Side-chain replacements in a minibinder against a HipA N-terminal domain protein

A helical phenylalanine, set among proline-rich loops, marked the largely nonpolar site examined here. The target was a HipA N-terminal subdomain 1 domain-containing protein from Pirellulaceae, and its partner was a helical minibinder of 76 residues. All structures and binding outcomes were computed rather than measured.

Target sequence: MLDKVLRYLRGVSSGRGTEGIDRSNDAEFVLVLGRLPMLILSRNPQGWTMRYTEAFKKQSRIAPLVPFPDVNKIYRSPELWPFFSVRIPSIARPEVQRTVREEHLDYDDVAAMLRRFGRKSIADPFELRPTAHSNELIGAS

Starting binder: MSKAERLRRRLRLVVEEHGPSPDLVVETAASFFSIYGGDPDDLIEVMAEVLEDPEDAEEARRKFEELYADYRRVRR

Co-folded model of the target and the binder:
Amino acid sequence: MLDKVLRYLRGVSSGRGTEGIDRSNDAEFVLVLGRLPMLILSRNPQGWTMRYTEAFKKQSRIAPLVPFPDVNKIYRSPELWPFFSVRIPSIARPEVQRTVREEHLDYDDVAAMLRRFGRKSIADPFELRPTAHSNELIGAS
Amino acid sequence: MSKAERLRRRLRLVVEEHGPSPDLVVETAASFFSIYGGDPDDLIEVMAEVLEDPEDAEEARRKFEELYADYRRVRR
């Protein structure tokens, strides 16, 4: 009986030839200024996508960010824009090295670094918050 | 405190954390301008000051001027 279970488990764990199918290594963040959600930043298989929220589009007190002047455009990049990457602290800092080691983080996983360290930044007053994994929060496609 | 002085303090922190990266300095100044405004020429001068290396400063000026020109074009 136990032998049958072990054989079954080996068969189930053998993996599939469709490992190229994206398992949704996706990540999503909302950039906020106070109570205003400004934009949604998303990680996808091709890199990064950014778009302004509907709430941001409906207000006129805050102009679009200079690097992203078109509020109706979906911005795409294979690499995280410097506007966001400045939020990831230097690996040269001993406390960063310690956190990465203790929490088993991958410093090359930019989305994970952004999630762990990127909430606040020395460069700007924005807060970058990870969101739920629901796509409904970013306005369904 | 003037906008230029506020940006200078932020840029010094960015340079301390990441080194004198023209890209990061430009993006920080662009973000600052988006939120607080200011005289673009003053902000460009502050970027040049914190970078120190004339080649880095010139790169940052060029990149910021390109961003700002594109920003104005799209906005108008």

In the starting model, binder helix 2 lay across that phenylalanine, Phe83, and reached the target loops bearing Val66 and Pro125. Helix 1 met the target around Val86, Arg93 and Ile122, while helix 4 followed its loop from Pro64 to Asp70. Each mutant was made from the running best, initially the starting binder, and compared with it.

E27R+S31M came out far behind in the prediction. On binder helix 2, Glu27 had rested against target Pro67, Pro82 and Phe83, and Ser31 against Phe83. The mutant could not be placed reliably. Longer side chains may have crowded the phenylalanine, although neither replacement could be blamed alone.

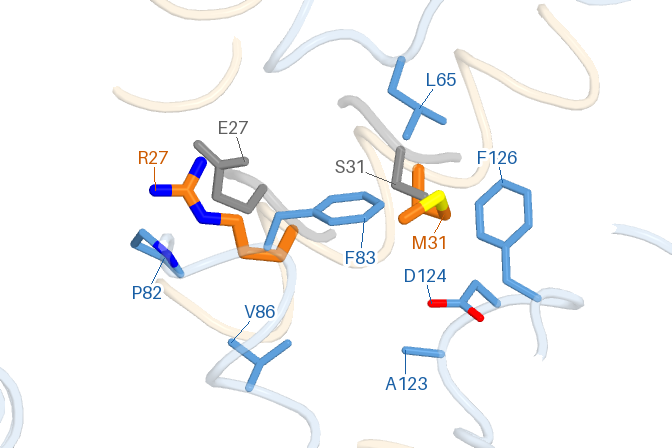
E27R+S31M near target Pro82, Phe83 and Val86, with old side chains in gray, new ones in orange and target residues in blue. Each close-up shows one of several predicted models, with close polar atoms joined by dashes; only those that persist from model to model count as bonds in the text.

V74R fell behind the running best. The binder's valine, on helix 4, had touched target Pro69 and Asp70, and with arginine the binding mode became uncertain. A compact side chain probably suited this loop better than a long, flexible one, despite the nearby negative charge.

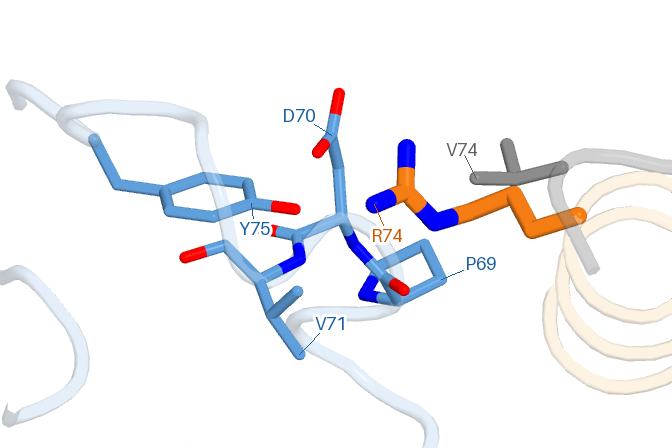
V74R, laid onto the earlier pose, beside target Pro69 and Asp70.

The prediction put Y36M+L67F far behind. Binder Tyr36 on helix 2 had only grazed target Pro125, as Leu67 on helix 4 had grazed target Val66 and Pro67. No dependable complex emerged, and such marginal contacts did not explain so large a loss.

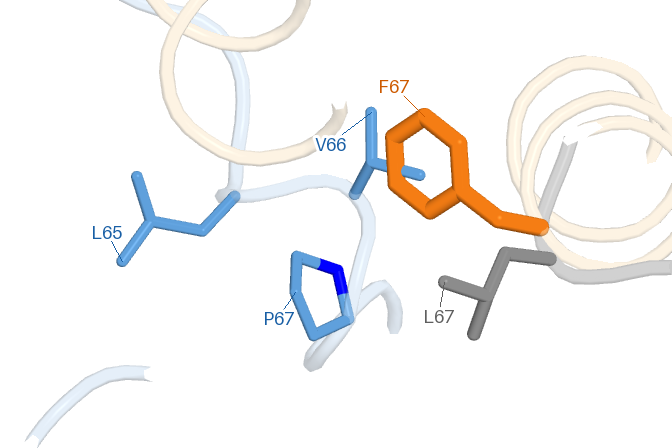
L67F, superimposed on the earlier pose, near target Leu65, Val66 and Pro67.

Y36L came out about level and was not kept. Leucine made no lasting contact with the target, suggesting that the tyrosine's light touch on target Pro125 had contributed little.

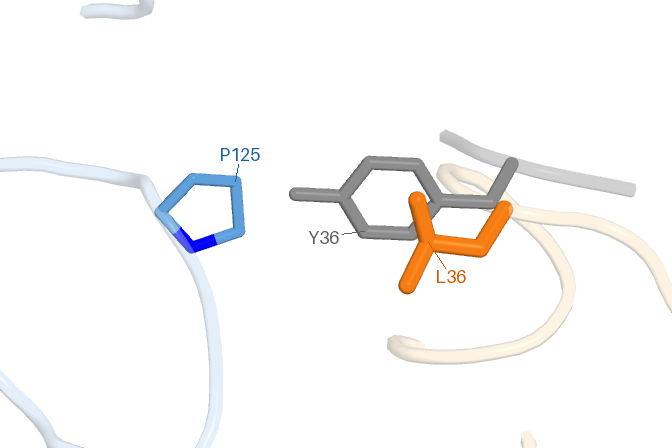
Y36L beside target Pro125.

With I35N, the design dropped far behind. Binder Ile35 on helix 2 had lain against target Pro125 and Phe126, whereas the mutant had no convincing placement. An amide is costly to bury without hydrogen-bond partners, which plausibly made asparagine a poor match for these nonpolar rings.

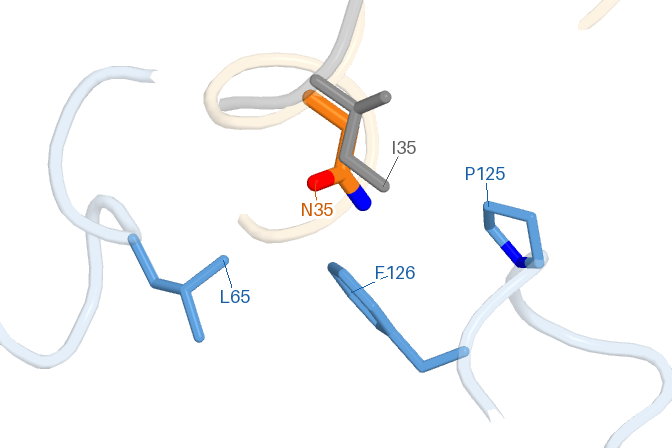
I35N, laid onto the earlier pose, with target Leu65, Pro125 and Phe126.

L24F came out far ahead in the prediction and became the running best. Near the start of binder helix 2, leucine had contacted target Pro82 and Val86; phenylalanine retained both and also reached Ser85. Its broad ring probably covered this face of the target helix more fully. Elsewhere, binder Glu17 gained packing against target Arg93, while binder Val14 and Glu27 lost touch with target Val86 and Pro67, respectively.

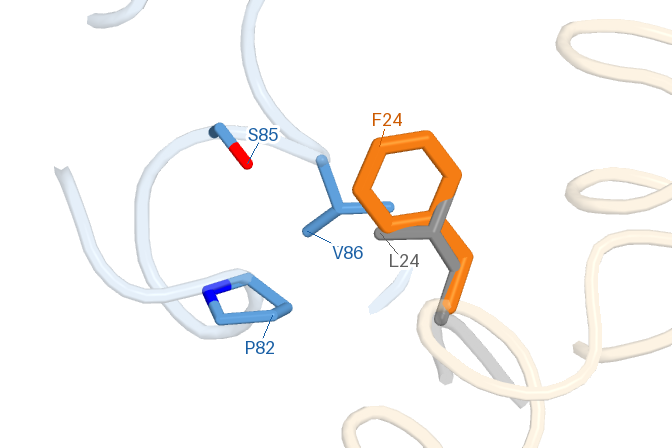
L24F against target Pro82, Ser85 and Val86.

S34A finished far behind. Binder Ser34 on helix 2 had touched target Leu65 and formed a hydrogen bond to the backbone of Val66. Alanine preserved the packing but, lacking a hydroxyl, lost the bond, the likeliest cause of the decline. Packing of binder Glu17 against target Arg93 and of binder Ala30 against target Pro67 also disappeared.

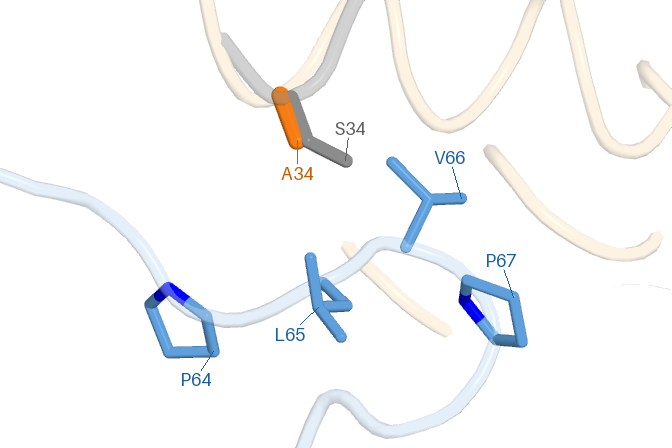
S34A beside the target loop from Pro64 to Pro67.

F24Q+E27F left the prediction essentially unchanged and was set aside. Binder Gln24 held only target Val86, giving up Pro82 and Ser85, while binder Phe27 added target Pro67 to the glutamate's contacts with Pro82 and Phe83. Binder Val14 regained target Val86, and binder Leu13 left target Ile122. A gain from making position 27 nonpolar may have offset a loss at position 24.

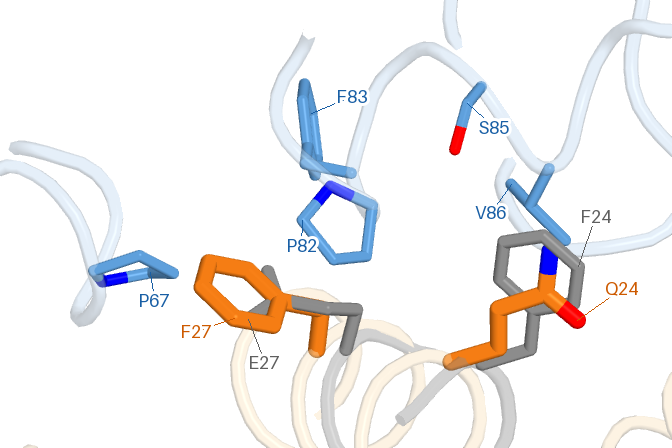
F24Q+E27F with target Pro67, Pro82, Phe83, Ser85 and Val86.

H18R came out far behind. On binder helix 1, histidine had both packed against target Val86 and hydrogen-bonded to its backbone. Arginine kept the bond but shifted its packing to target Pro89, bringing a positive charge close to target Arg93. Repulsion was a plausible explanation, and a new contact between binder Arg75 and target Pro69 evidently did not compensate.

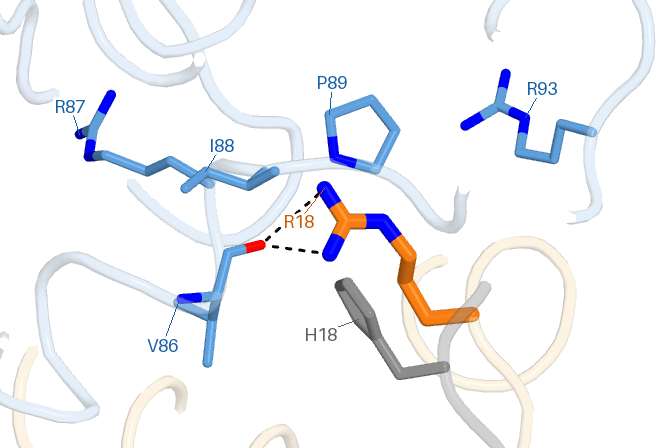
H18R near target Val86, Pro89 and Arg93.

L67M+R75V ran roughly even with the running best, which was retained. On binder helix 4, Met67 settled against target Val66 and Pro67, which leucine had only brushed, and Val75 touched target Pro69 as well as the arginine's partner, Pro64. Binder Leu13 lost target Ile122. The added packing brought no net predicted benefit.

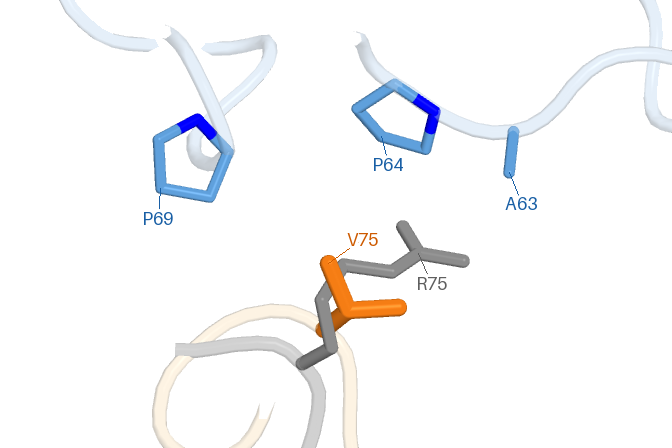
R75V beside target Ala63, Pro64 and Pro69.

S21N+I35L moved ahead in the prediction, and both replacements were carried forward. Binder position 21, in a loop, had no persistent target contact before or after, and Leu35 met target Pro125 and Phe126 as isoleucine had. Binder Leu13 and Glu17 lost their packing against target Ile122 and Arg93, respectively. Leucine's greater preference for helices may have helped, but the contacts did not explain the gain or assign it to either replacement.

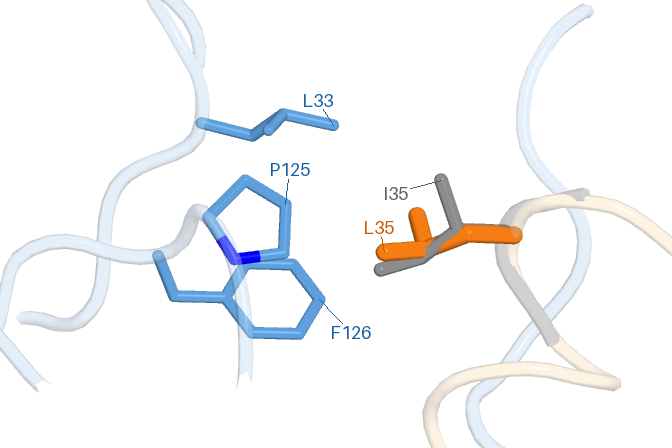
I35L with target Leu33, Pro125 and Phe126.

R10K made no appreciable difference and was not adopted. On binder helix 1, lysine lay against target Ala123 just as arginine had, conserving both charge and contact.

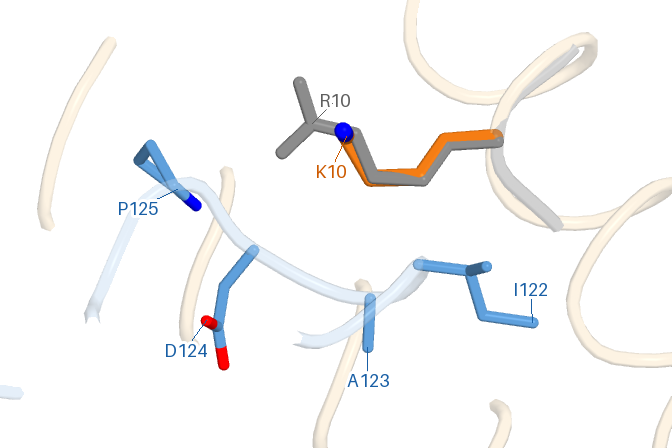
R10K beside the target loop from Ile122 to Pro125.

E27A came out far ahead and became the running best. The binder's glutamate had contacted target Pro82 and Phe83, whereas alanine touched only Pro82. Since the improvement came with less contact, it probably reflected the removal of a carboxylate from nonpolar surroundings, perhaps aided by alanine's strong helix propensity. This reading also fitted the earlier tolerance of phenylalanine here.

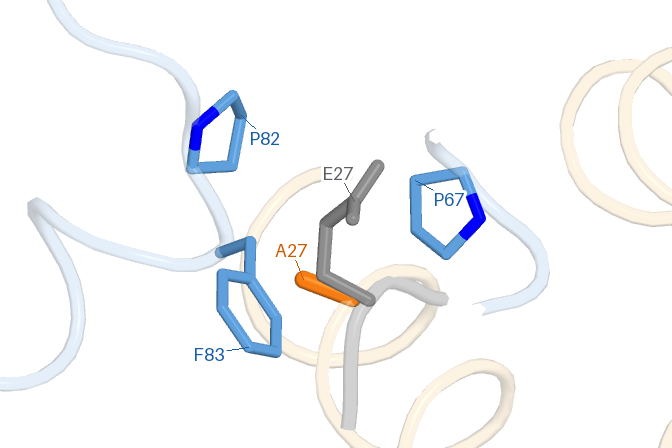
E27A near target Pro67, Pro82 and Phe83.

F24T+L67Y landed far behind in the prediction. Binder Thr24 kept target Val86 but lost Pro82 and Ser85, while binder Tyr67 pressed more fully than leucine against target Val66 and Pro67. Binder Ala27 gained target Val86, but binder Glu17 lost its packing with target Pro89, its hydrogen bond to the Ser90 backbone and its salt bridge to Arg93. Exchanging the ring for a small, β-branched residue may have unsettled this end of the interface, though the tyrosine could also have contributed.

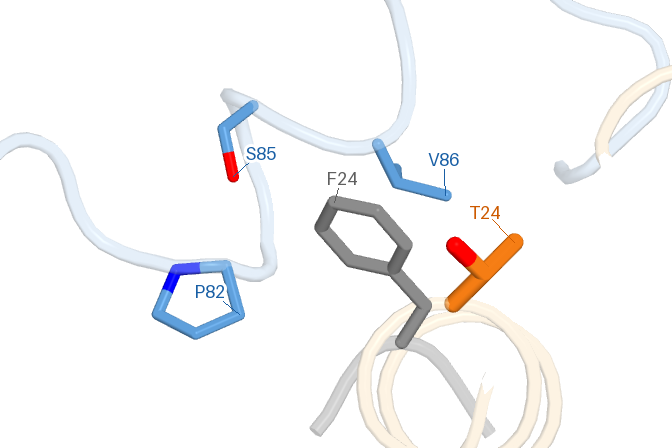
F24T against target Pro82, Ser85 and Val86.

F24I came out behind. Isoleucine still met target Pro82 and Val86 but, like the original leucine, missed Ser85, supporting the inference that the ring's reach mattered beyond hydrophobicity alone. Binder His18 also lost a contact with target Pro89, while binder Arg10 gained a hydrogen bond to the backbone of target Ala123.

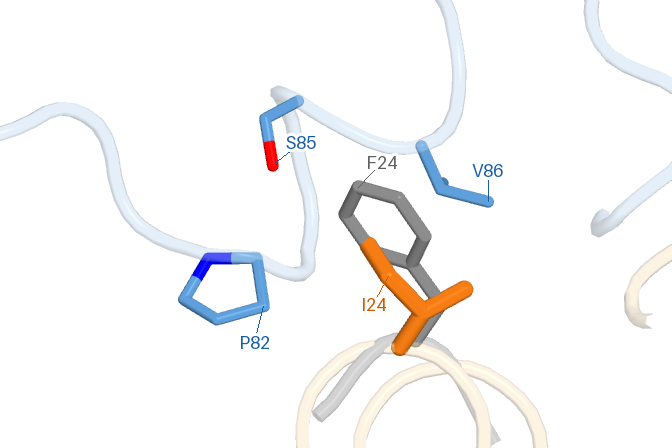
F24I with target Pro82, Ser85 and Val86.

The mutant A30F+S34V trailed far behind the running best. On binder helix 2, Ala30 had sat against target Val66 and Pro67, and Ser34 had touched target Leu65 while bonding to the Val66 backbone. No trustworthy arrangement was found for the mutant. Valine could not supply the hydroxyl and phenylalanine may have been too bulky, but their effects were not separated.

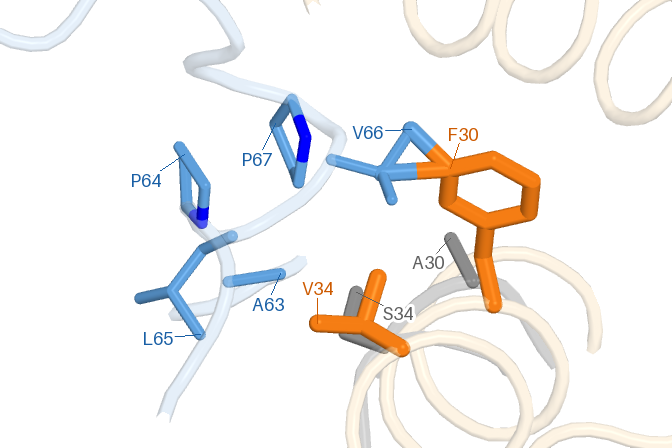
A30F+S34V along the target loop from Ala63 to Pro67.

R75Y came out on a par with the running best and was not retained. Near the end of binder helix 4, tyrosine kept the contact with target Pro64 and added Ala63, again extending the packing without a predicted advantage.

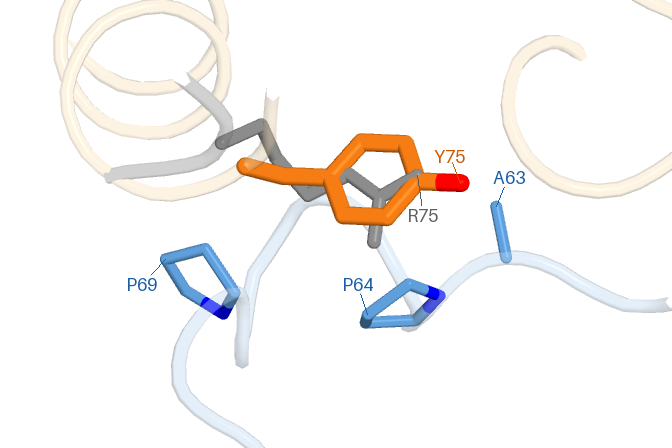
R75Y near target Ala63, Pro64 and Pro69.

R10I ended neither ahead nor behind, so arginine stayed. Isoleucine preserved the contact with target Ala123, which suggested that the binder needed no positive charge here.

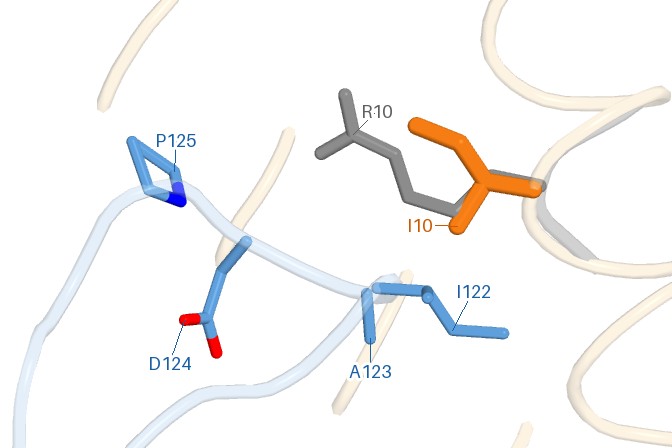
R10I with target Ile122, Ala123, Asp124 and Pro125.

For E17L+F24Y, the prediction was about level, and the running best stood. Binder Tyr24 covered target Pro82, Ser85 and Val86 as phenylalanine had. Binder Leu17 lay against target Arg93 and Ile122, giving up the glutamate's salt bridge, its bond to the Ser90 backbone and its contact with Pro89. Nonpolar packing may have substituted for the polar interactions, or the two replacements may have offset each other.

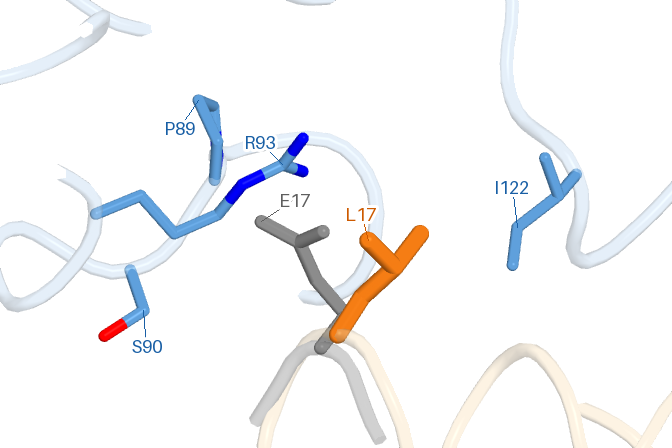
E17L among target Pro89, Ser90, Arg93 and Ile122.

The best design overall carried S21N+L24F+E27A+I35L. It came out far ahead of the starting binder in the prediction, with a confidently modelled interface.

Final binder: MSKAERLRRRLRLVVEEHGPNPDFVVATAASFFSLYGGDPDDLIEVMAEVLEDPEDAEEARRKFEELYADYRRVRR

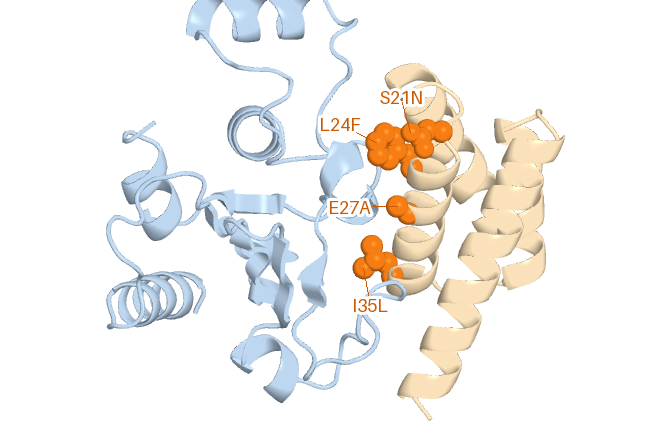
The final complex, with the target in pale blue, the binder in pale orange and the side chains that differ from the start as orange spheres.

Taken together, the predictions favored an interface carried by binder helix 2. They preferred an aromatic ring at position 24 to span target Pro82, Ser85 and Val86, and alanine over glutamate at position 27. They also favored serine at position 34, bonded to the backbone of target Val66, and an aliphatic residue such as leucine at position 35 against target Pro125 and Phe126. Small residues at binder positions 30 and 31 appeared prudent, although larger ones were tested only alongside other replacements. On the flanking helices, binder His18 suited target Val86, and binder Val74 suited target Pro69 and Asp70.

The predictions disfavored arginine at binder positions 18 and 74, an amide at 35, loss of the hydroxyl at 34 and, in most mutants, loss of the ring at 24. Positions 10 and 75 accepted quite different side chains, and extra contacts along helix 4 gave no evident gain in predicted binding.